This site poses a mixed chemical problem. Acidic side chains sit close to greasy ones, with glycines and exposed backbone in between, so a binder has to bury hydrophobic surface without leaving charges or hydrogen-bonding groups unsatisfied. The target is a Rieske domain-containing protein from Chloroflexota; Rieske domains typically carry an iron-sulfur cluster. The binder is a nanobody, which meets the target mostly through its three CDR loops. Everything here is computed, not measured: a model predicts each interface and scores how binding should change.

Target sequence: MRQVNGSARSKKVRVDLGEESSFTALPAPVKVGDASYFLVRGRDGYKLLSTVCPHQGGEVMDEGDELFVCDGHGWQYEKLEGACLGKPDFRMKSFLVTVKENRLVALVPDE

Starting nanobody: QVQLQESGGGLVAAGGSLRLSCAASGNTSNIVITGWYRQAPGKERELVASITFTGYTNYADSVKGRFTISRDNAKNTVYLAMASLKPEDTAVYYCAARLPYSSGGGAYDAEAYNYWGQGTQVTVSS

Computed backbone of the complex, before any changes:
Amino acid sequence: MRQVNGSARSKKVRVDLGEESSFTALPAPVKVGDASYFLVRGRDGYKLLSTVCPHQGGEVMDEGDELFVCDGHGWQYEKLEGACLGKPDFRMKSFLVTVKENRLVALVPDE
Amino acid sequence: QVQLQESGGGLVAAGGSLRLSCAASGNTSNIVITGWYRQAPGKERELVASITFTGYTNYADSVKGRFTISRDNAKNTVYLAMASLKPEDTAVYYCAARLPYSSGGGAYDAEAYNYWGQGTQVTVSS
Repeated sequence: MRQVNGSARSKKVRVDLGEESSFTALPAPVKVGDASYFLVRGRDGYKLLSTVCPHQGGEVMDEGDELFVCDGHGWQYEKLEGACLGKPDFRMKSFLVTVKENRLVALVPDE
Repeated sequence: QVQLQESGGGLVAAGGSLRLSCAASGNTSNIVITGWYRQAPGKERELVASITFTGYTNYADSVKGRFTISRDNAKNTVYLAMASLKPEDTAVYYCAARLPYSSGGGAYDAEAYNYWGQGTQVTVSS
């Protein structure tokens, strides 16, 4: 049995998240398969932010009005772009969301 | 070693507008959230609006749609544009700045703010 390292993780699929009007409050939790995200309205449009903490793999939770907080070491992320407070090299991994015919379509990794 | 100076307060008729400014000086590069709080006589200090270093904004329900927080990074200044003012907006308005913490905590906890200005009075006459 062989494991192949390479760009296999770069494959992405389009996922229909539903009608834009159905998202009445943001951030909104979104699941695609086993992966969890928050849908946010970022600077340049909608995006999904992965709940996998970039620090050491904890789960990022919605703990307050302007912040996400990792349940591992308590790192804090702001809700516009997923940027870590005071740690400019760290941000939640983000994925493109576009609006097509009033529906939100995400481009996320194929498990 | 951050100092915050509010300006722009004053007396205004109901329905009017004001713009408050919070100029930051000193070691400002680590400020991650700037907030506007207000305190009316006999009441607890309450959050009005906040803005993160990336520009994420948050507002108290009582001011949504009437107040706008914004930031000019070149001037190290945060603004609160207040429109459609009501007598119940009468208060001393305080600017506050938050540095990063190493652990989690409540996002709206006023005790999480490290630096505070001295306040500027806003009075809205009926």

Residue numbers run sequentially along each chain, so the nanobody numbers don't follow an antibody scheme. The target surface includes acidic Glu63, Asp65, Glu66 and Glu78, hydrophobic Leu67, Leu80, Ala83 and Leu85, and polar Gln76. In the starting model, binder Val32 and Ile33 (CDR1) cover Leu85, with Ile33 also reaching Glu66 and Leu67. CDR2 lies over Glu78 to Leu85, and CDR3 runs along Asp65 to Leu67. This nanobody is the first template, and each round is compared with the template of the moment.

Round 1 combines Thr54→Pro and Tyr56→Arg, both in CDR2. The pair is predicted to strongly destabilize the complex, so the template stays. Thr54 hydrogen-bonds to target Glu78 and, through its backbone, to Arg43, while Tyr56 lies against Glu66, Lys79 and Leu80. The variant has no reliable modelled placement. A likely factor is that proline has no hydroxyl to offer Glu78.

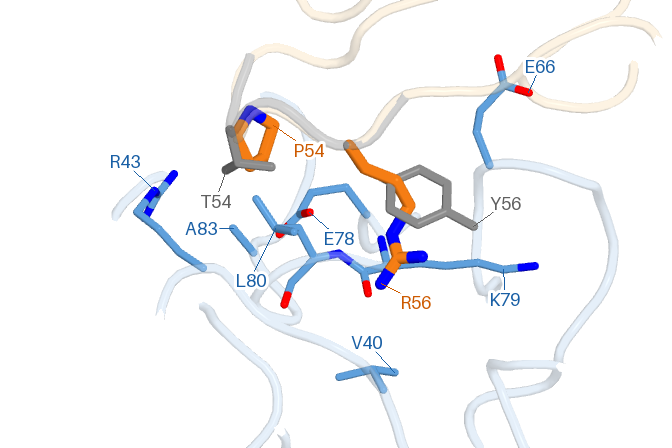
Tyr56→Arg and Thr54→Pro laid onto the earlier design's pose, with old side chains gray, new ones orange, and target residues including Arg43, Glu78, Lys79 and Leu80 in blue. Each close-up shows one of several predicted models, with close polar atoms joined by dashes; the text goes by what most predictions agree on, which may be fewer bonds.

Round 2 makes two neighboring CDR3 substitutions, Ala107→Arg and Tyr108→Ala. Together they are predicted to stabilize the complex, and the variant becomes the template. Ala107 had rested on target Glu66 and Leu67; Arg107 lightly touches Glu63, Gly64, Asp65 and Glu66. Tyr108 gives up its hydrogen bond to Asp65, and Ala108 sits against Glu66. Elsewhere, binder Arg98 gains a salt bridge with Glu66, and the Gly106 backbone bonds to the backbones of Asp65 and Glu66. Positive charge beside an acidic patch plausibly helps, though the pair can't be split.

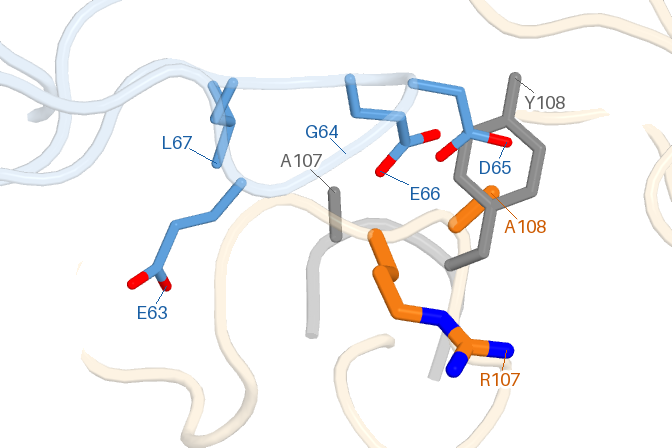
Ala107→Arg and Tyr108→Ala beside target residues Glu63, Gly64, Asp65, Glu66 and Leu67.

Round 3 takes Asn58→Ser in CDR2 with Ala108→His in CDR3. A strong destabilization of the complex is predicted, and the template is unchanged. Asn58 packs against target Asp65 and Ala108 against Glu66, but the variant's own contacts can't be read with confidence. One possibility is that histidine is simply bulkier than the small alanine this spot holds.

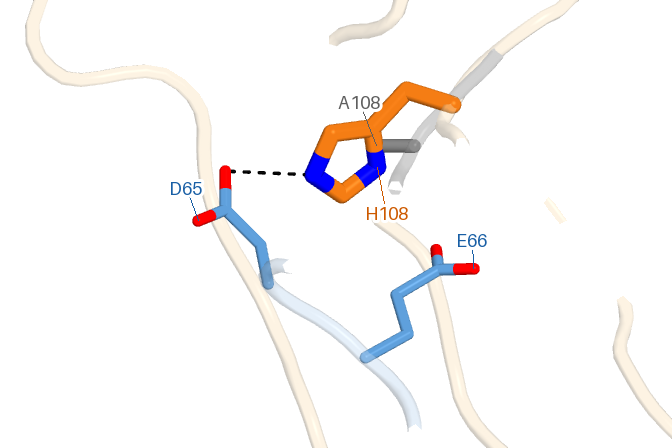
Ala108→His near target residues Asp65 and Glu66.

Round 4 joins Ile33→Thr in CDR1 to Gly104→Arg in CDR3. This variant, too, is predicted to destabilize the complex by a wide margin, and it is set aside. In the template, Ile33 covers target Leu67 and the Gly104 backbone hydrogen-bonds to Gln76. No trustworthy pose emerges for the replacements. Threonine is smaller and more polar than isoleucine, which probably suits a leucine neighbor less well.

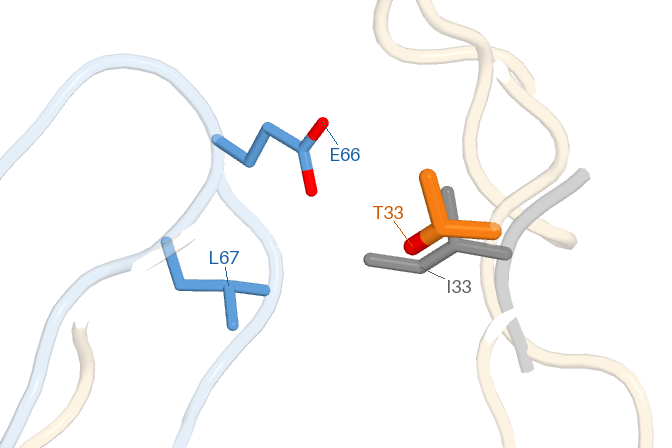
Ile33→Thr near target residues Glu66 and Leu67.

Round 5 places Ser102→Asn and Gly106→Ser in CDR3. The pair is predicted to destabilize the complex, clearly but less severely than in the rounds that failed before it, and the template holds. Ser102 only grazes target Gln76, and Asn102 makes no lasting contact. Gly106 has backbone-to-backbone hydrogen bonds with Asp65, Glu66 and Leu67, and Ser106 has none. Arg107 picks up a salt bridge with Glu63, which apparently doesn't make up for that loss.

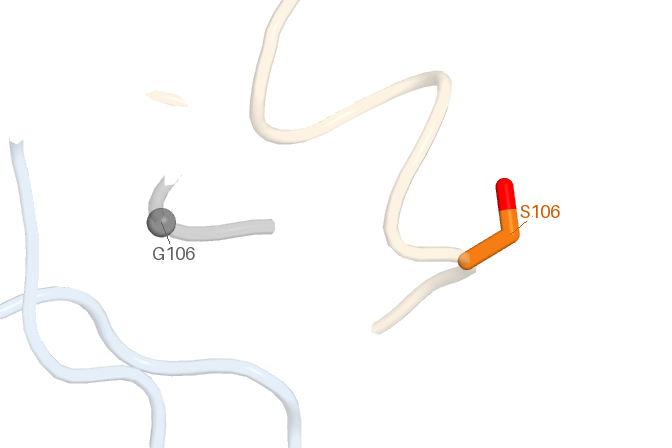
Gly106→Ser with the old binder laid onto the new pose; no target residue is close enough to be drawn.

Round 6 tries Phe53→Met in CDR2 and Arg98→Trp in CDR3. The complex is predicted to be strongly destabilized, so neither substitution is kept. Phe53 packs against target Glu78, Ala83 and Leu85, and Arg98 forms its salt bridge with Glu66. The variant's pose is too uncertain to show what replaces them. Tryptophan carries no charge, so it can't keep that salt bridge, which may account for part of the loss.

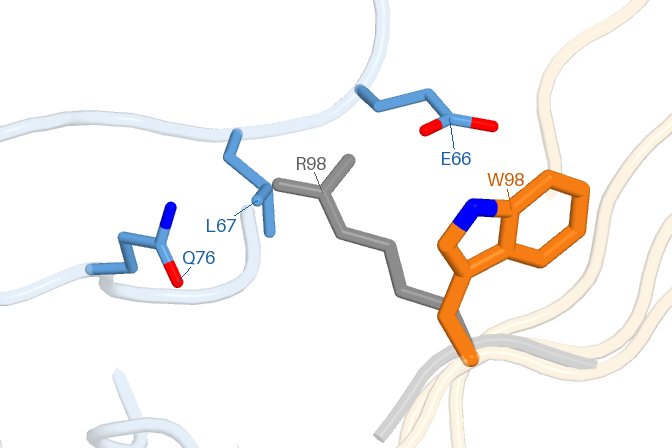
Arg98→Trp laid onto the earlier design's pose, with target residues Glu66, Leu67 and Gln76.

Round 7 pairs Thr54→Ser in CDR2 with Arg107→Tyr in CDR3. Once more the complex is predicted to be strongly destabilized, and the template remains. Serine keeps a hydroxyl but lacks threonine's methyl group, while tyrosine removes the positive charge near target Glu63, Asp65 and Glu66. The second change looks the more costly on charge grounds, but the model offers no dependable pose to check that against.

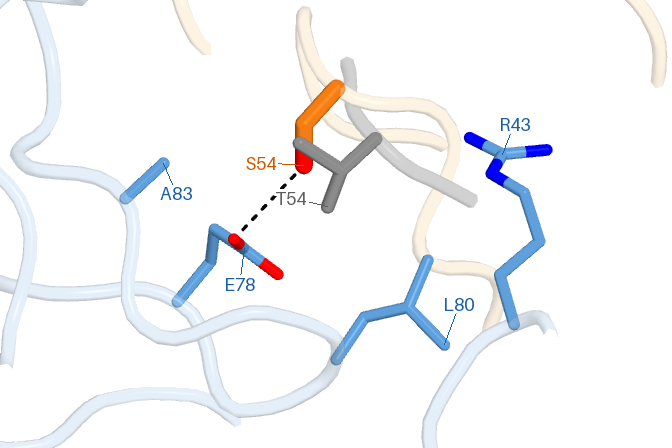
Thr54→Ser near target residues Arg43, Glu78, Leu80 and Ala83.

Round 8 brings Tyr101→His and Arg107→Lys, both in CDR3. The pair is predicted to strongly stabilize the complex, and it becomes the new template. Tyr101 has no steady contact with the target, whereas His101 brushes Gln76. Lys107 keeps the light contacts Arg107 had with Glu63, Gly64, Asp65 and Glu66, and also its positive charge. Arg98 gains a hydrogen bond to Gln76, while Ala108 no longer packs on Glu66. These modest shifts don't fully explain so large a gain, nor show which substitution drives it.

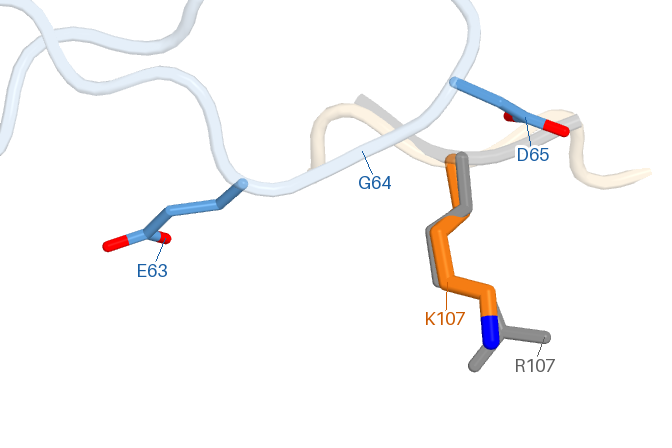
Arg107→Lys near target residues Glu63, Gly64 and Asp65.

Round 9 substitutes glycine twice in CDR3, Ser103→Gly and Lys107→Gly. The result is predicted to destabilize the complex strongly, leaving the template in place. Ser103 loses its packing on target Gly74. Gly107 forms a backbone hydrogen bond to Glu66 but has no side chain to carry charge. The backbone bonds from Gly105 to Gln76 and from Gly106 to Glu66 and Leu67 also vanish, although Tyr56 touches Glu66 again. Losing the lysine's charge beside acidic residues is a reasonable partial explanation.

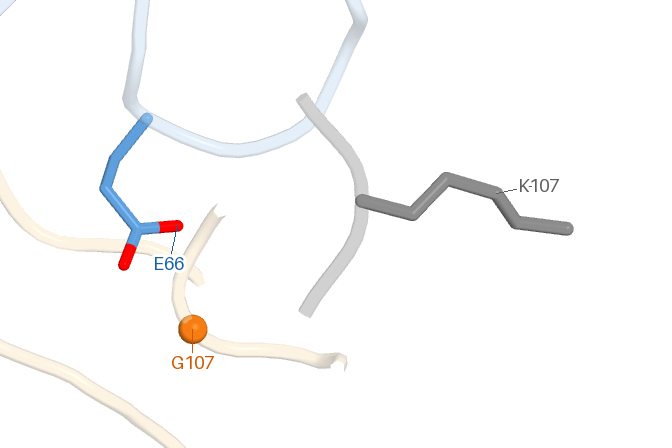
Lys107→Gly with the old binder laid onto the new pose, near target residue Glu66.

Round 10 tests Gly55→Asp in CDR2 and Gly104→Arg in CDR3. Strong destabilization is the prediction, and the template stands. Gly55 grazes target Leu80, and Gly104 lightly touches Val69, Gly74 and Gln76. The variant can't be placed reliably. Both substitutions put a charged side chain where there was none, which may crowd a close-fitting surface.

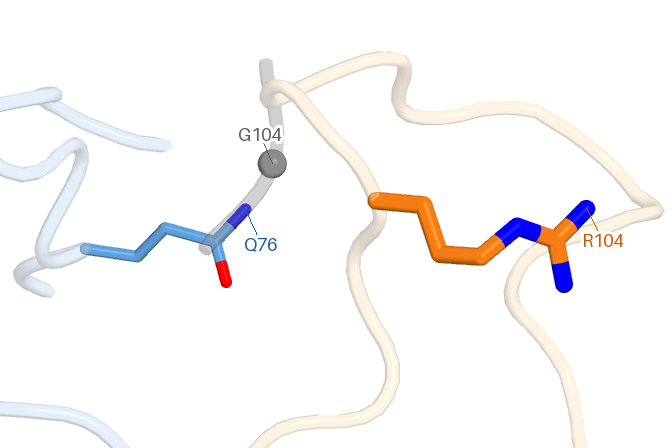
Gly104→Arg laid onto the earlier design's pose, near target residue Gln76.

Round 11 swaps one hydrophobic residue for another at two positions, Val32→Leu in CDR1 and Phe53→Trp in CDR2. This is predicted to strongly destabilize the complex, and the template is retained. Yet Leu32 still packs on target Leu85, and Trp53 keeps Glu78 and Ala83 while adding Cys84 and Leu85. Ala108 also regains Glu66. The contacts don't explain the result; they would even suggest the opposite.

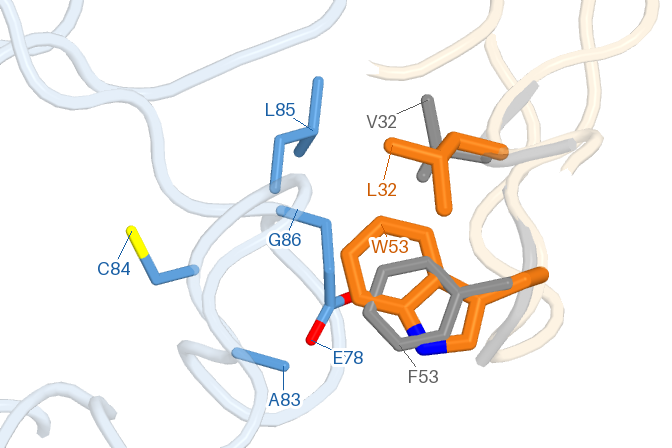
Phe53→Trp and Val32→Leu near target residues Glu78, Ala83, Cys84, Leu85 and Gly86.

Round 12 replaces adjacent CDR3 glycines through Gly105→Asn and Gly106→Leu. The variant is predicted to destabilize the complex strongly and isn't carried forward. Asn105 loses the backbone hydrogen bond to target Gln76. Leu106 packs on Val69 instead of bonding to the backbones of Asp65, Glu66 and Leu67, and the Ala108 backbone loses its bond to Asp65. One new hydrophobic contact probably can't repay that many lost hydrogen bonds.

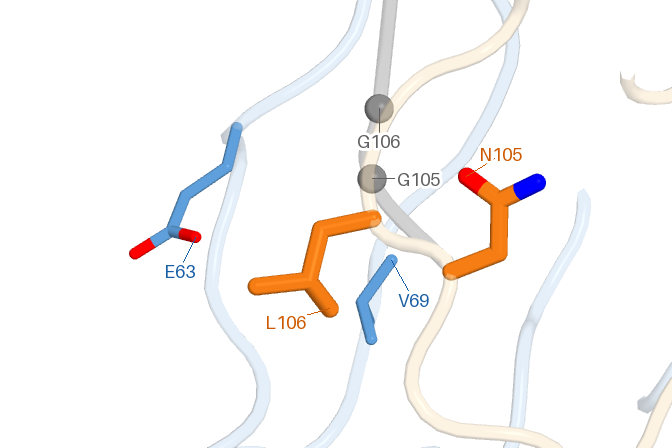
Gly106→Leu and Gly105→Asn with the old binder laid onto the new pose, near target residues Glu63 and Val69.

Round 13 combines Thr54→Val in CDR2 with Pro100→His in CDR3. The complex is again predicted to be strongly destabilized, and the template survives. Valine is close to threonine in size but has no hydroxyl, so the side chain can't hydrogen-bond to target Glu78. Pro100 packs on Gly86; what His100 does there is unclear, because the modelled pose isn't dependable.

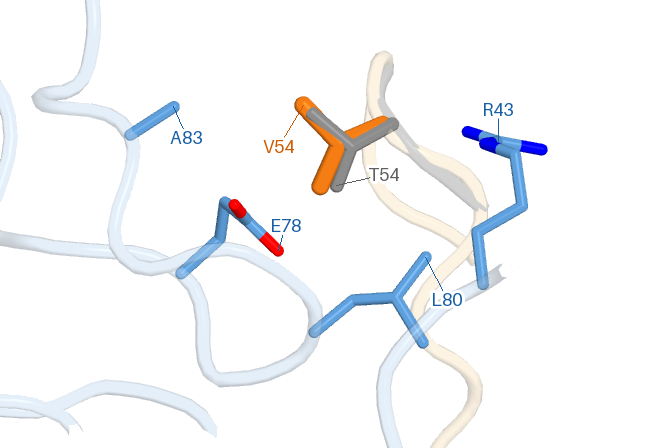
Thr54→Val laid onto the earlier design's pose, near target residues Arg43, Glu78, Leu80 and Ala83.

Round 14 changes Arg98→Tyr and Gly104→Lys in CDR3. It is predicted to destabilize the complex, and by a large amount, so the template stays put. Arg98 hydrogen-bonds to target Gln76, and Gly104 makes light contact with Val69, Gly74 and Gln76. No firm pose shows what follows. Tyrosine could still hydrogen-bond but lacks arginine's positive charge, a plausible drawback near Glu66.

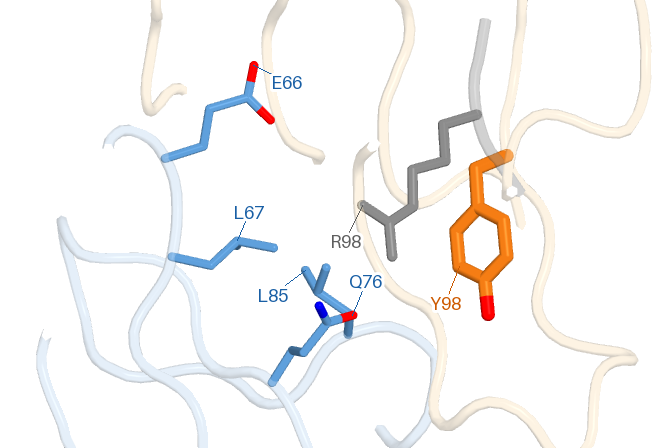
Arg98→Tyr near target residues Glu66, Leu67, Gln76 and Leu85.

Round 15 introduces Pro100→Val and Ser102→Tyr in CDR3. Strong destabilization of the complex is predicted, and the template is kept. Val100 still packs on target Gly86. Tyr102 lightly touches Gly74, Trp75 and Gln76, where Ser102 had touched His73, Gly74 and Trp75. Ala108 gains contact with Glu66, but Arg98 loses its hydrogen bond to Gln76. That loss may contribute, though it seems small for so large an effect.

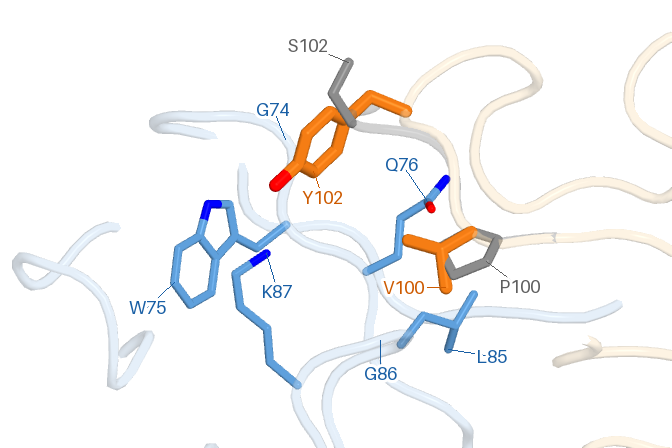
Ser102→Tyr and Pro100→Val with the old binder laid onto the new pose, near target residues Gly74, Trp75, Gln76, Leu85, Gly86 and Lys87.

Round 16 sets Tyr56→Phe in CDR2 alongside Gly106→Ile in CDR3. The prediction is a strongly destabilized complex, and the template isn't replaced. Tyr56 packs on target Lys79 and Leu80, and Gly106 supplies the backbone hydrogen bonds to Asp65, Glu66 and Leu67. The new pose is unreliable. Phenylalanine keeps the ring and loses only the hydroxyl, so the bulk added at 106 is perhaps the likelier problem, but the pair leaves this open.

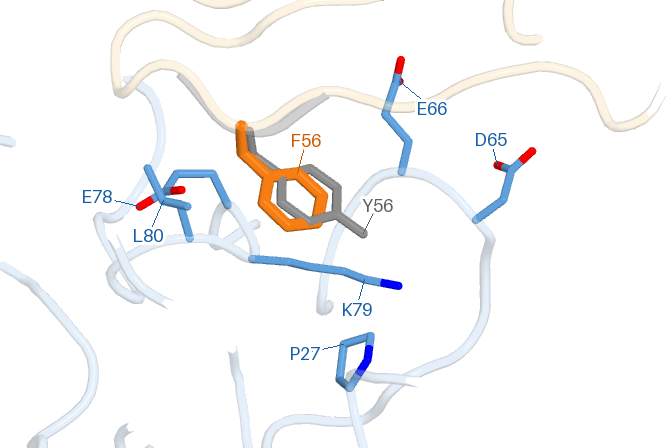
Tyr56→Phe laid onto the earlier design's pose, near target residues Pro27, Asp65, Glu66, Glu78, Lys79 and Leu80.

The overall best is therefore the design from round 8. It differs from the start by Tyr101→His, Ala107→Lys and Tyr108→Ala, and is predicted to be far more stable in complex than the starting nanobody. Confidence in its modelled interface is moderate.

Best design: QVQLQESGGGLVAAGGSLRLSCAASGNTSNIVITGWYRQAPGKERELVASITFTGYTNYADSVKGRFTISRDNAKNTVYLAMASLKPEDTAVYYCAARLPHSSGGGKADAEAYNYWGQGTQVTVSS

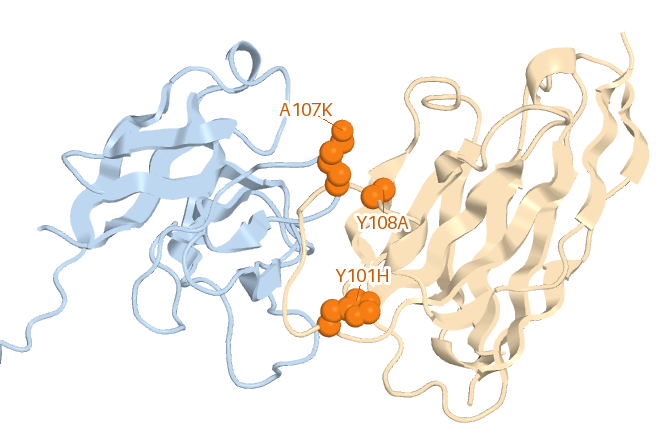
The whole final complex, with the target pale blue, the binder pale orange, and the side chains that differ from the start shown as orange spheres.

What does this target want from a binder? Near Glu63, Asp65 and Glu66, the predictions favor positive charge at binder position 107: arginine and then lysine appear in the two improved designs, while tyrosine and glycine appear in failures. Arginine at 98 also looks worth keeping, since variants with tryptophan or tyrosine there do badly. At 108, alanine is in both improved designs, and histidine is in a failure.

In CDR2, the predictions favor threonine at 54, facing Glu78 and Arg43. Proline, serine and valine all appear in losing pairs, so neither the hydroxyl nor the similar shape seems enough alone. Keep the aromatic residues too: tyrosine at 56 over Lys79 and Leu80, and phenylalanine at 53 against Glu78 and Ala83. Even tryptophan at 53 comes out badly, for reasons the contacts don't reveal. Ile33 and Val32 supply the hydrophobic cover over Leu67 and Leu85, and Pro100 is best left against Gly86.

The glycines at 104, 105 and 106 deserve the most caution. Every variant that adds a side chain there is predicted to be worse, and 105 and 106 bring the backbone close enough to hydrogen-bond with the target. Avoid bulk or charge at these positions. Nearly all of these lessons come from paired substitutions, so single changes at 54, 101, 106 and 107 would be the most informative next tests.